Designing a minibinder for a COX assembly protein

The target was the COX assembly mitochondrial protein from Agaricomycetes.

Target sequence: MNALSRREEENLLKITKERATKECHDVVKAFADCVSGRTISVAWACRTQLHTMQDCMLQFTGPEPYERVRAEYLRLRSEQRAAKLKDSPPPTTSPTPLATKSH

Starting binder: SDELFRRIESAYREIKELLKKGDLEPAERALETYEALVERMREEVEDLPEEEREAREAMVEFLEGAGMAFQFRIDELEEERRAAQ

Predicted structure:
Amino acid sequence: MNALSRREEENLLKITKERATKECHDVVKAFADCVSGRTISVAWACRTQLHTMQDCMLQFTGPEPYERVRAEYLRLRSEQRAAKLKDSPPPTTSPTPLATKSH
Amino acid sequence: SDELFRRIESAYREIKELLKKGDLEPAERALETYEALVERMREEVEDLPEEEREAREAMVEFLEGAGMAFQFRIDELEEERRAAQ
Repeated sequence: MNALSRREEENLLKITKERATKECHDVVKAFADCVSGRTISVAWACRTQLHTMQDCMLQFTGPEPYERVRAEYLRLRSEQRAAKLKDSPPPTTSPTPLATKSH
Repeated sequence: SDELFRRIESAYREIKELLKKGDLEPAERALETYEALVERMREEVEDLPEEEREAREAMVEFLEGAGMAFQFRIDELEEERRAAQ
């Protein structure tokens, strides 16, 4: 119950990074723009933008935020398995609520 | 190692060129290679003498960040292509 398969863990990490990128859009874009105009050796000049991006991203990808995402996924998986036990499999209730659109 | 960094630099340059041309599928594949190489470099940090770890850690963090920036740019361009179709 409390174990994730390798595939599930990879999916959660991907979803977590995608959410962080969306929530941190402006700072990620600023870093990406800085890097796009430079070779790798010159892109080191973008380290201020890197640190700003990292600080924002850690709010969503750090150990504590990830554990919240993991716990929520495990709860939803458990609920879906319980619903399946009632002979009413929920083909429309897949466990992907971790990717929420920000407004 | 110096060889690992040279491979990373080559992949970095290739990704930039592919994104400039809009070749998104090859760019995604090059990014996968880039990320695997950076992950290997992160594993090597643990084997370094203590006096070298801090500087190498900073380099790896930068390379990981650049990977995220490339993925962001690929995703942005894919969305633009889809919207134009």

All structures and binding effects described here were computed, not measured.

1. The first mutant carried G65H, in binder helix 3, where glycine had grazed target F31, L50 and M53. Its predicted classification was affinity-reducing, so the starting design remained the reference. Histidine pressed against those residues and target Q54, but a polar ring probably fitted poorly in this tight, greasy spot.

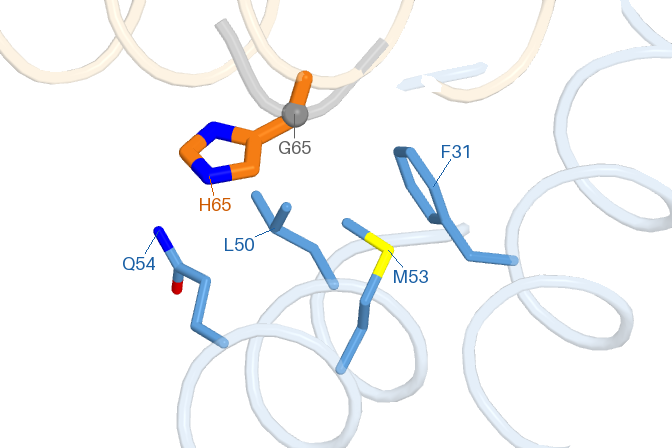
G65H beside target F31, L50, M53 and Q54, with the old side chain gray, the new one orange and target residues blue. The close-ups each come from a single predicted structure, whose polar contacts are dashed; the text goes by what most predictions agree on, which may be fewer bonds.

2. E61L replaced a glutamate that skimmed target L50 and Q54, and A69T an alanine resting on target F31 and A32. Together, they appeared to disfavor binding strongly in the model. No reliable bound arrangement emerged. Branched threonine may have crowded the alanine's site, though neither substitution was tested alone.

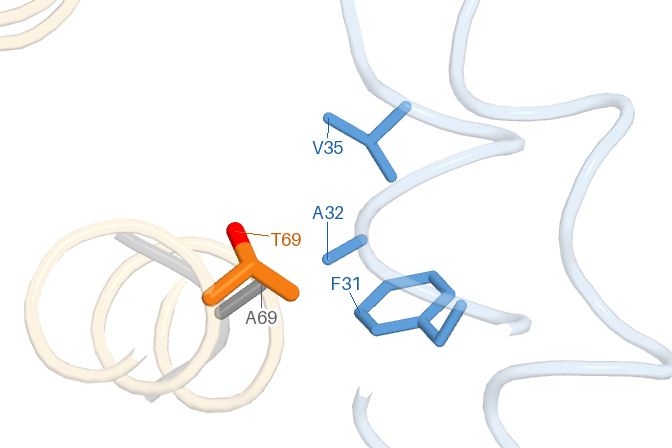
A69T with target F31, A32 and V35.

3. K16R, in helix 1, changed a lysine that lay against target R38 and hydrogen-bonded to its backbone. Binding was predicted to improve, and this mutant became the reference. Arginine kept those interactions and reached target G37 and T39, while binder Y12 also bonded to the R38 backbone. Arginine's broad, donor-rich tip likely suited the loop's exposed carbonyls.

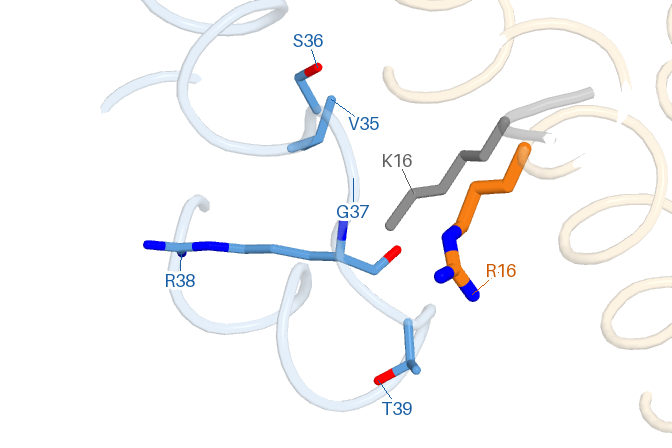
K16R with target residues V35 through T39.

4. This mutant combined E9Q, M59L, F62M and F72M. E9 had touched target I40, and M59 target W44; F62 had nestled among target F31, A43, W44 and L50, and F72 against T21, H25, V28 and K29. The computed classification was strongly affinity-reducing. Q9 and M62 kept the old partners, but L59 withdrew from W44 and M72 lost T21. Trading flat rings for flexible methionines plausibly loosened the packing, although the cause was not isolated.

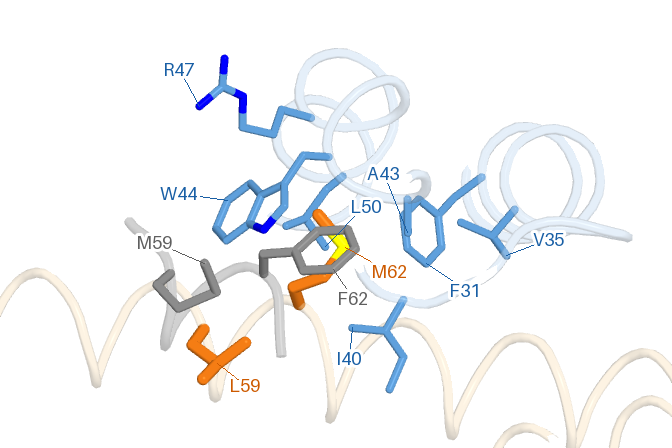
F62M and M59L with target F31, A43, W44, L50 and nearby residues.

5. Y12W replaced a tyrosine that met target T39, I40 and the R38 backbone, while R73L replaced an arginine with no lasting target contact. The pair appeared to favor binding in the prediction, and both were carried forward. Tryptophan kept the backbone bond and added target V35 and A43, and leucine settled on target A32 and S36. Extra nonpolar coverage may have outweighed losses elsewhere, including the salt bridge from binder E76 to target K29.

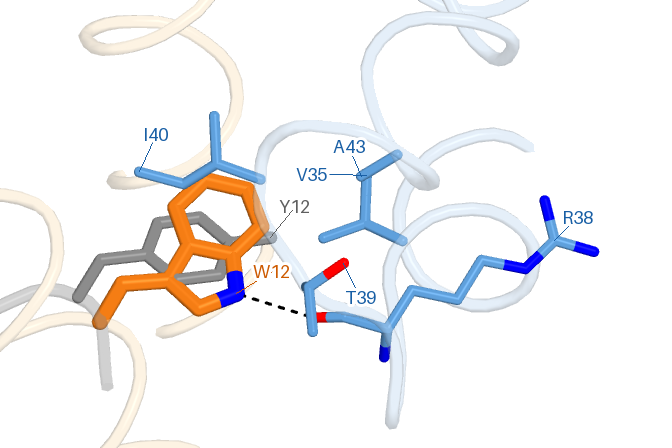
Y12W with target V35, R38, T39, I40 and A43.

6. D75N removed a charge from a helix 3 position with no steady target partner. If it were made, binding would be expected to stay about the same, so it was not kept. Asparagine also stayed clear of the target, which probably explained the indifference.

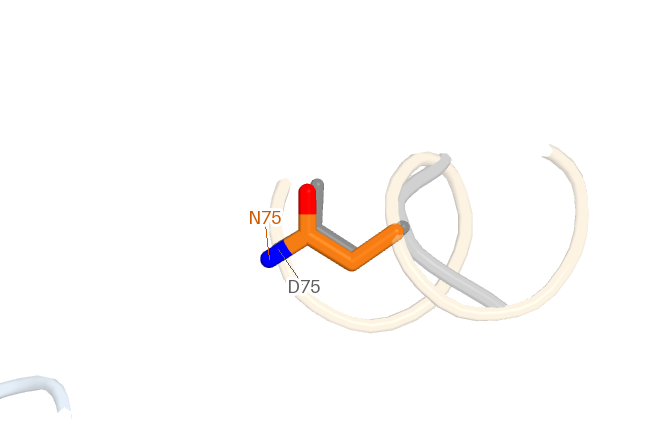
D75N, with no target residue close enough to draw.

7. A69K and F70L changed neighbors that sat on target F31 and A32, and on V35, respectively. The predicted classification was strongly affinity-reducing. The model could not place this binder with confidence. As in mutant 2, position 69 had grown, suggesting a shortage of room, though F70L may have contributed.

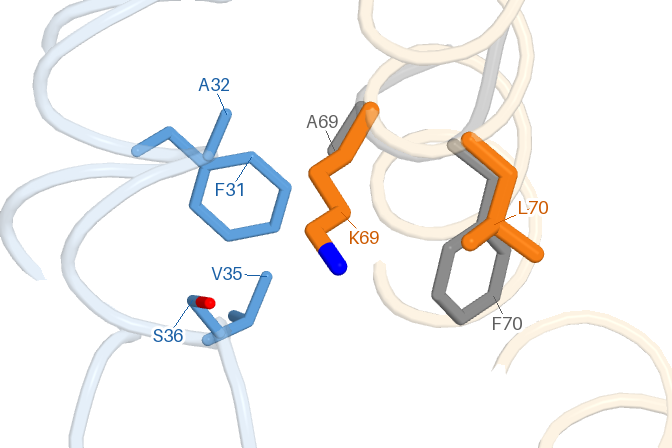
A69K and F70L with target F31, A32, V35 and S36.

8. Next came A58K, G67A, M68F and A69G. A58 had brushed target W44, G67 had no regular partner, M68 had touched target K17 and M57, and A69 target F31 and A32. Together, the substitutions appeared to favor modelled binding, and this became the reference. F68 extended to target V28 and M53, G69 only grazed A32, and K58 and A67 added no contacts. Binder R16 also bonded to the target S36 backbone. Glycine may have let the helix sit closer while phenylalanine covered more hydrophobic surface, but the credit belonged to the group.

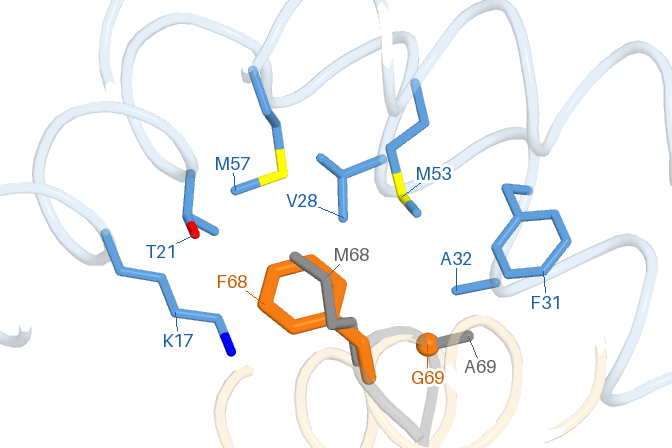
M68F and A69G with target K17, V28, F31, A32, M53 and M57.

9. This mutant carried E9F, E61N, F62L and G65L. E9 had rested on target I40, and E61 had hydrogen-bonded to target Q54; F62 had contacted target F31, A43, W44, C46 and L50, with G65 just reaching F31 and L50. Were these changes made, predicted binding would be badly compromised. F9 added target T39, N61 lost its bond, and L62 touched only target V42 and A43. L65 pressed onto F31 and L50, perhaps helping to displace its neighbor at 62.

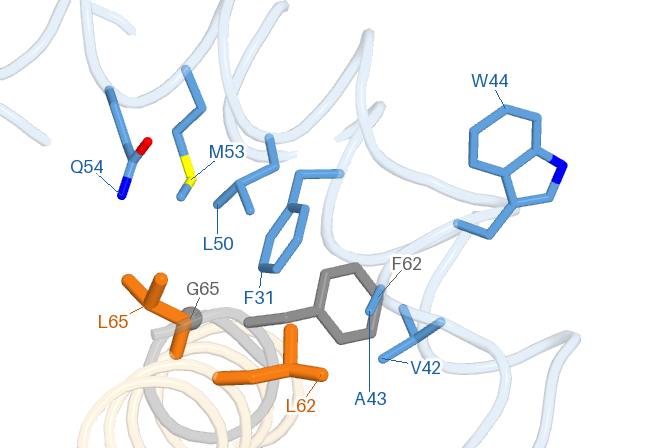
F62L and G65L with target F31, V42, A43, W44, L50 and nearby residues.

10. E61D shortened the glutamate that bonded to target Q54. Its computed classification was affinity-neutral, and the reference stood. Aspartate made no steady contact, implying that this hydrogen bond was worth little.

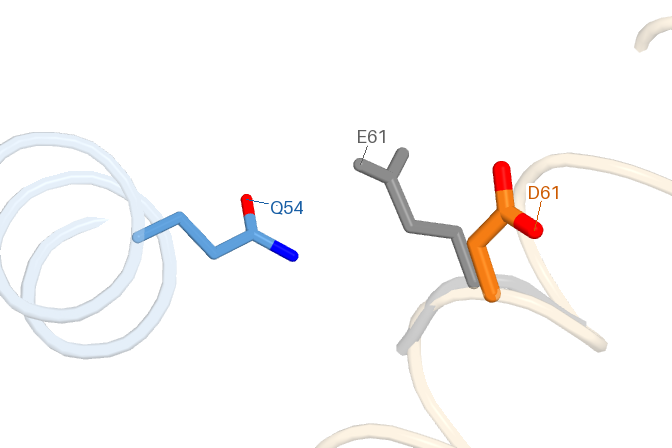
E61D with target Q54.

11. E9Y put a ring where glutamate had leaned on target I40. Taken on its own, it appeared binding-neutral in the model and was not adopted. Tyrosine met the same isoleucine, so its extra bulk seemingly found nothing new to cover.

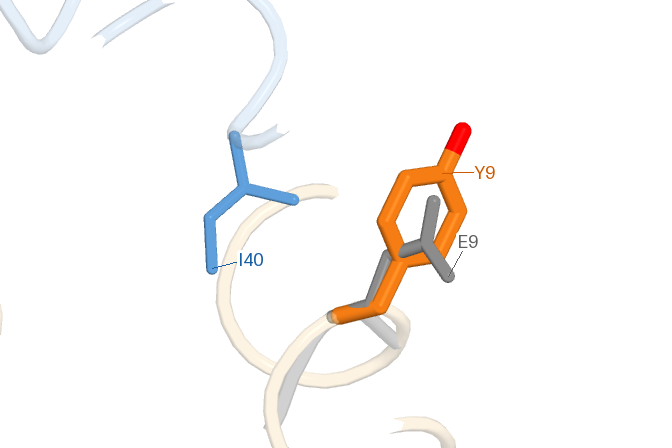
E9Y with target I40.

12. E61M replaced the partner of target Q54, and F70W enlarged a ring now lying on target S36. With both made, predicted binding would be essentially unchanged, so neither was retained. Methionine only skimmed target L50 and Q54, and tryptophan stayed on S36. Both positions probably lay at the forgiving rim of the interface.

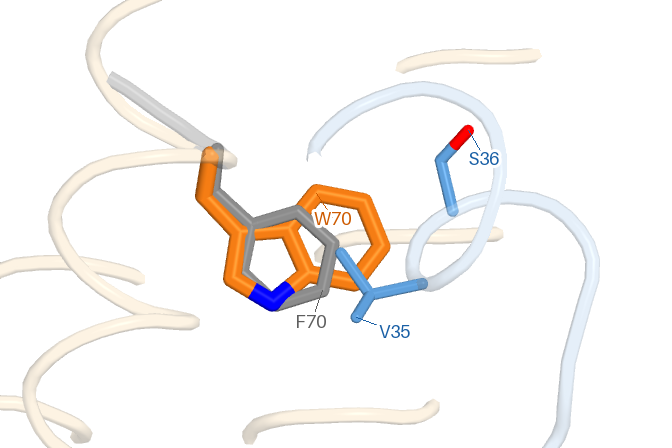
F70W with target V35 and S36.

13. K58I changed a lysine that grazed target W44, and E76D a glutamate that, in this reference, hydrogen-bonded to target H25 and formed a salt bridge with K29. The predicted classification was affinity-neutral, leaving the reference in place. Isoleucine packed against W44, while the shorter aspartate lost both polar links. A gain may have offset a loss, or neither mattered much.

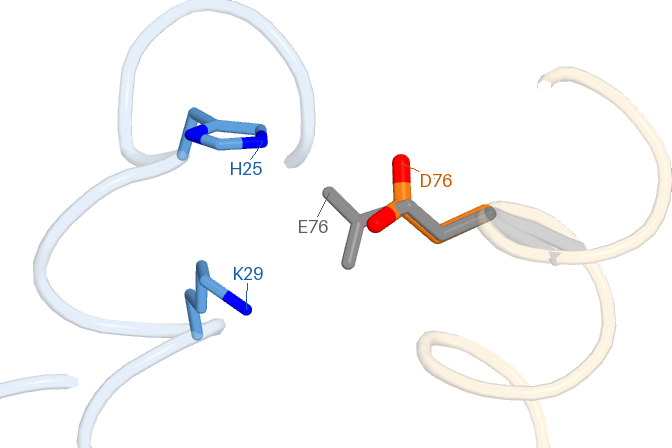
E76D with target H25 and K29.

14. Y34F altered a helix 2 residue away from the target, and K58E reversed the charge near target W44. The pair appeared neutral for computed binding and was set aside. F34 remained uninvolved and E58 hardly reached W44, suggesting that charge at 58 was unimportant.

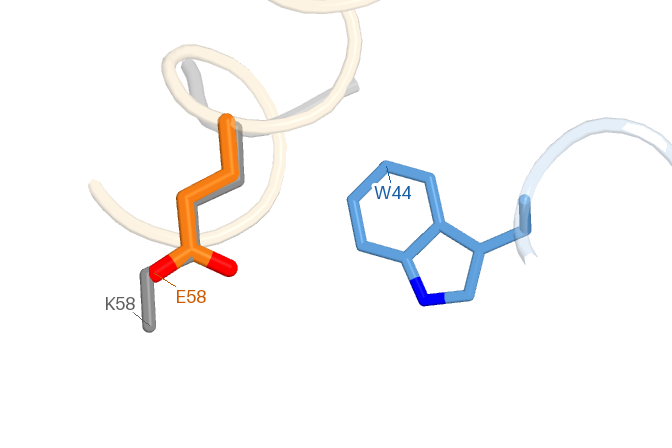
K58E with target W44.

15. E61D, again replacing the partner of target Q54, was paired with L73A, which trimmed a leucine resting on target A32. If both were made, binding would be expected to change little, and the reference was kept. D61 merely brushed target L50, and A73 target S36. Binder F72 picked up A32, possibly compensating for the leucine.

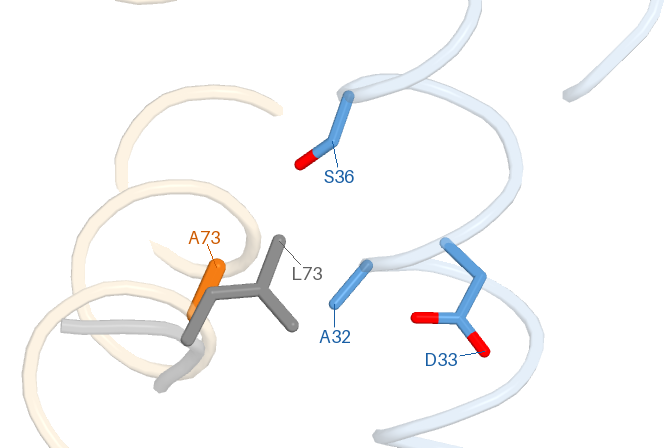
L73A with target A32, D33 and S36.

16. A66F replaced an alanine just touching target F31 and V35, and F72M the ring against target T21, H25, V28 and K29. The predicted classification was strongly affinity-reducing. No dependable complex was obtained. Added bulk at 66 may have wedged the helices apart, but F72M, shared with mutant 4, was also suspect.

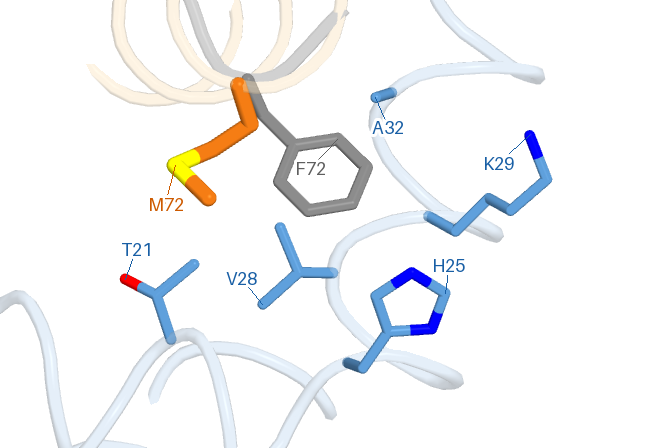
F72M laid onto the earlier design's pose, with target T21, H25, V28, K29 and A32.

The best design overall was mutant 8, carrying Y12W, K16R, A58K, G67A, M68F, A69G and R73L. It had a confidently modelled interface and was predicted to bind far better than the starting binder.

Final binder: SDELFRRIESAWREIRELLKKGDLEPAERALETYEALVERMREEVEDLPEEEREAREKMVEFLEGAAFGFQFLIDELEEERRAAQ

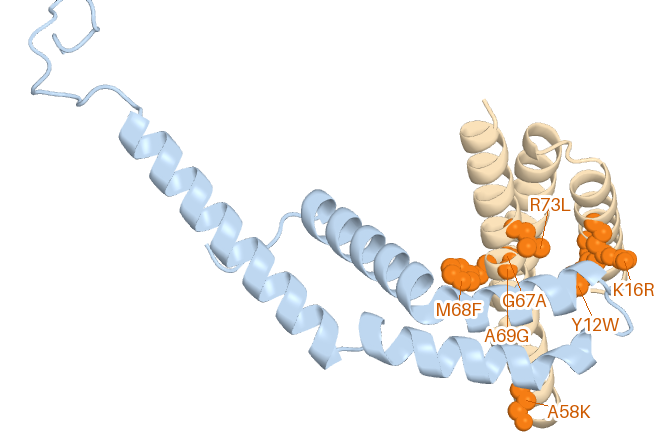
The final complex, with the target pale blue, the binder pale orange and side chains that differ from the start as orange spheres.

The predictions favored a binder that gripped the target's R38–I40 loop with helix 1 and laid helix 3 along the neighboring helical surface. At the loop, they favored arginine at binder position 16, donating hydrogen bonds to the backbone of target S36, G37 and R38. The best design paired it with tryptophan at 12, while binder F5, E9 and L63 surrounded target I40.

On helix 3, the favored pattern was aromatic rings interspersed with very small residues. Binder F62 sat among target F31, W44 and L50, F68 against V28, M53 and M57, and F72 along T21, H25, V28 and K29. Positions 65, 66 and 69, facing the area around target F31, seemed to need glycine or alanine. The changes to avoid were enlarging those residues or giving up the rings at 62 and 72, although only G65H was tested alone. Binder positions 9, 58, 61, 70, 73, 75 and 76 each accepted a substitution with little predicted effect.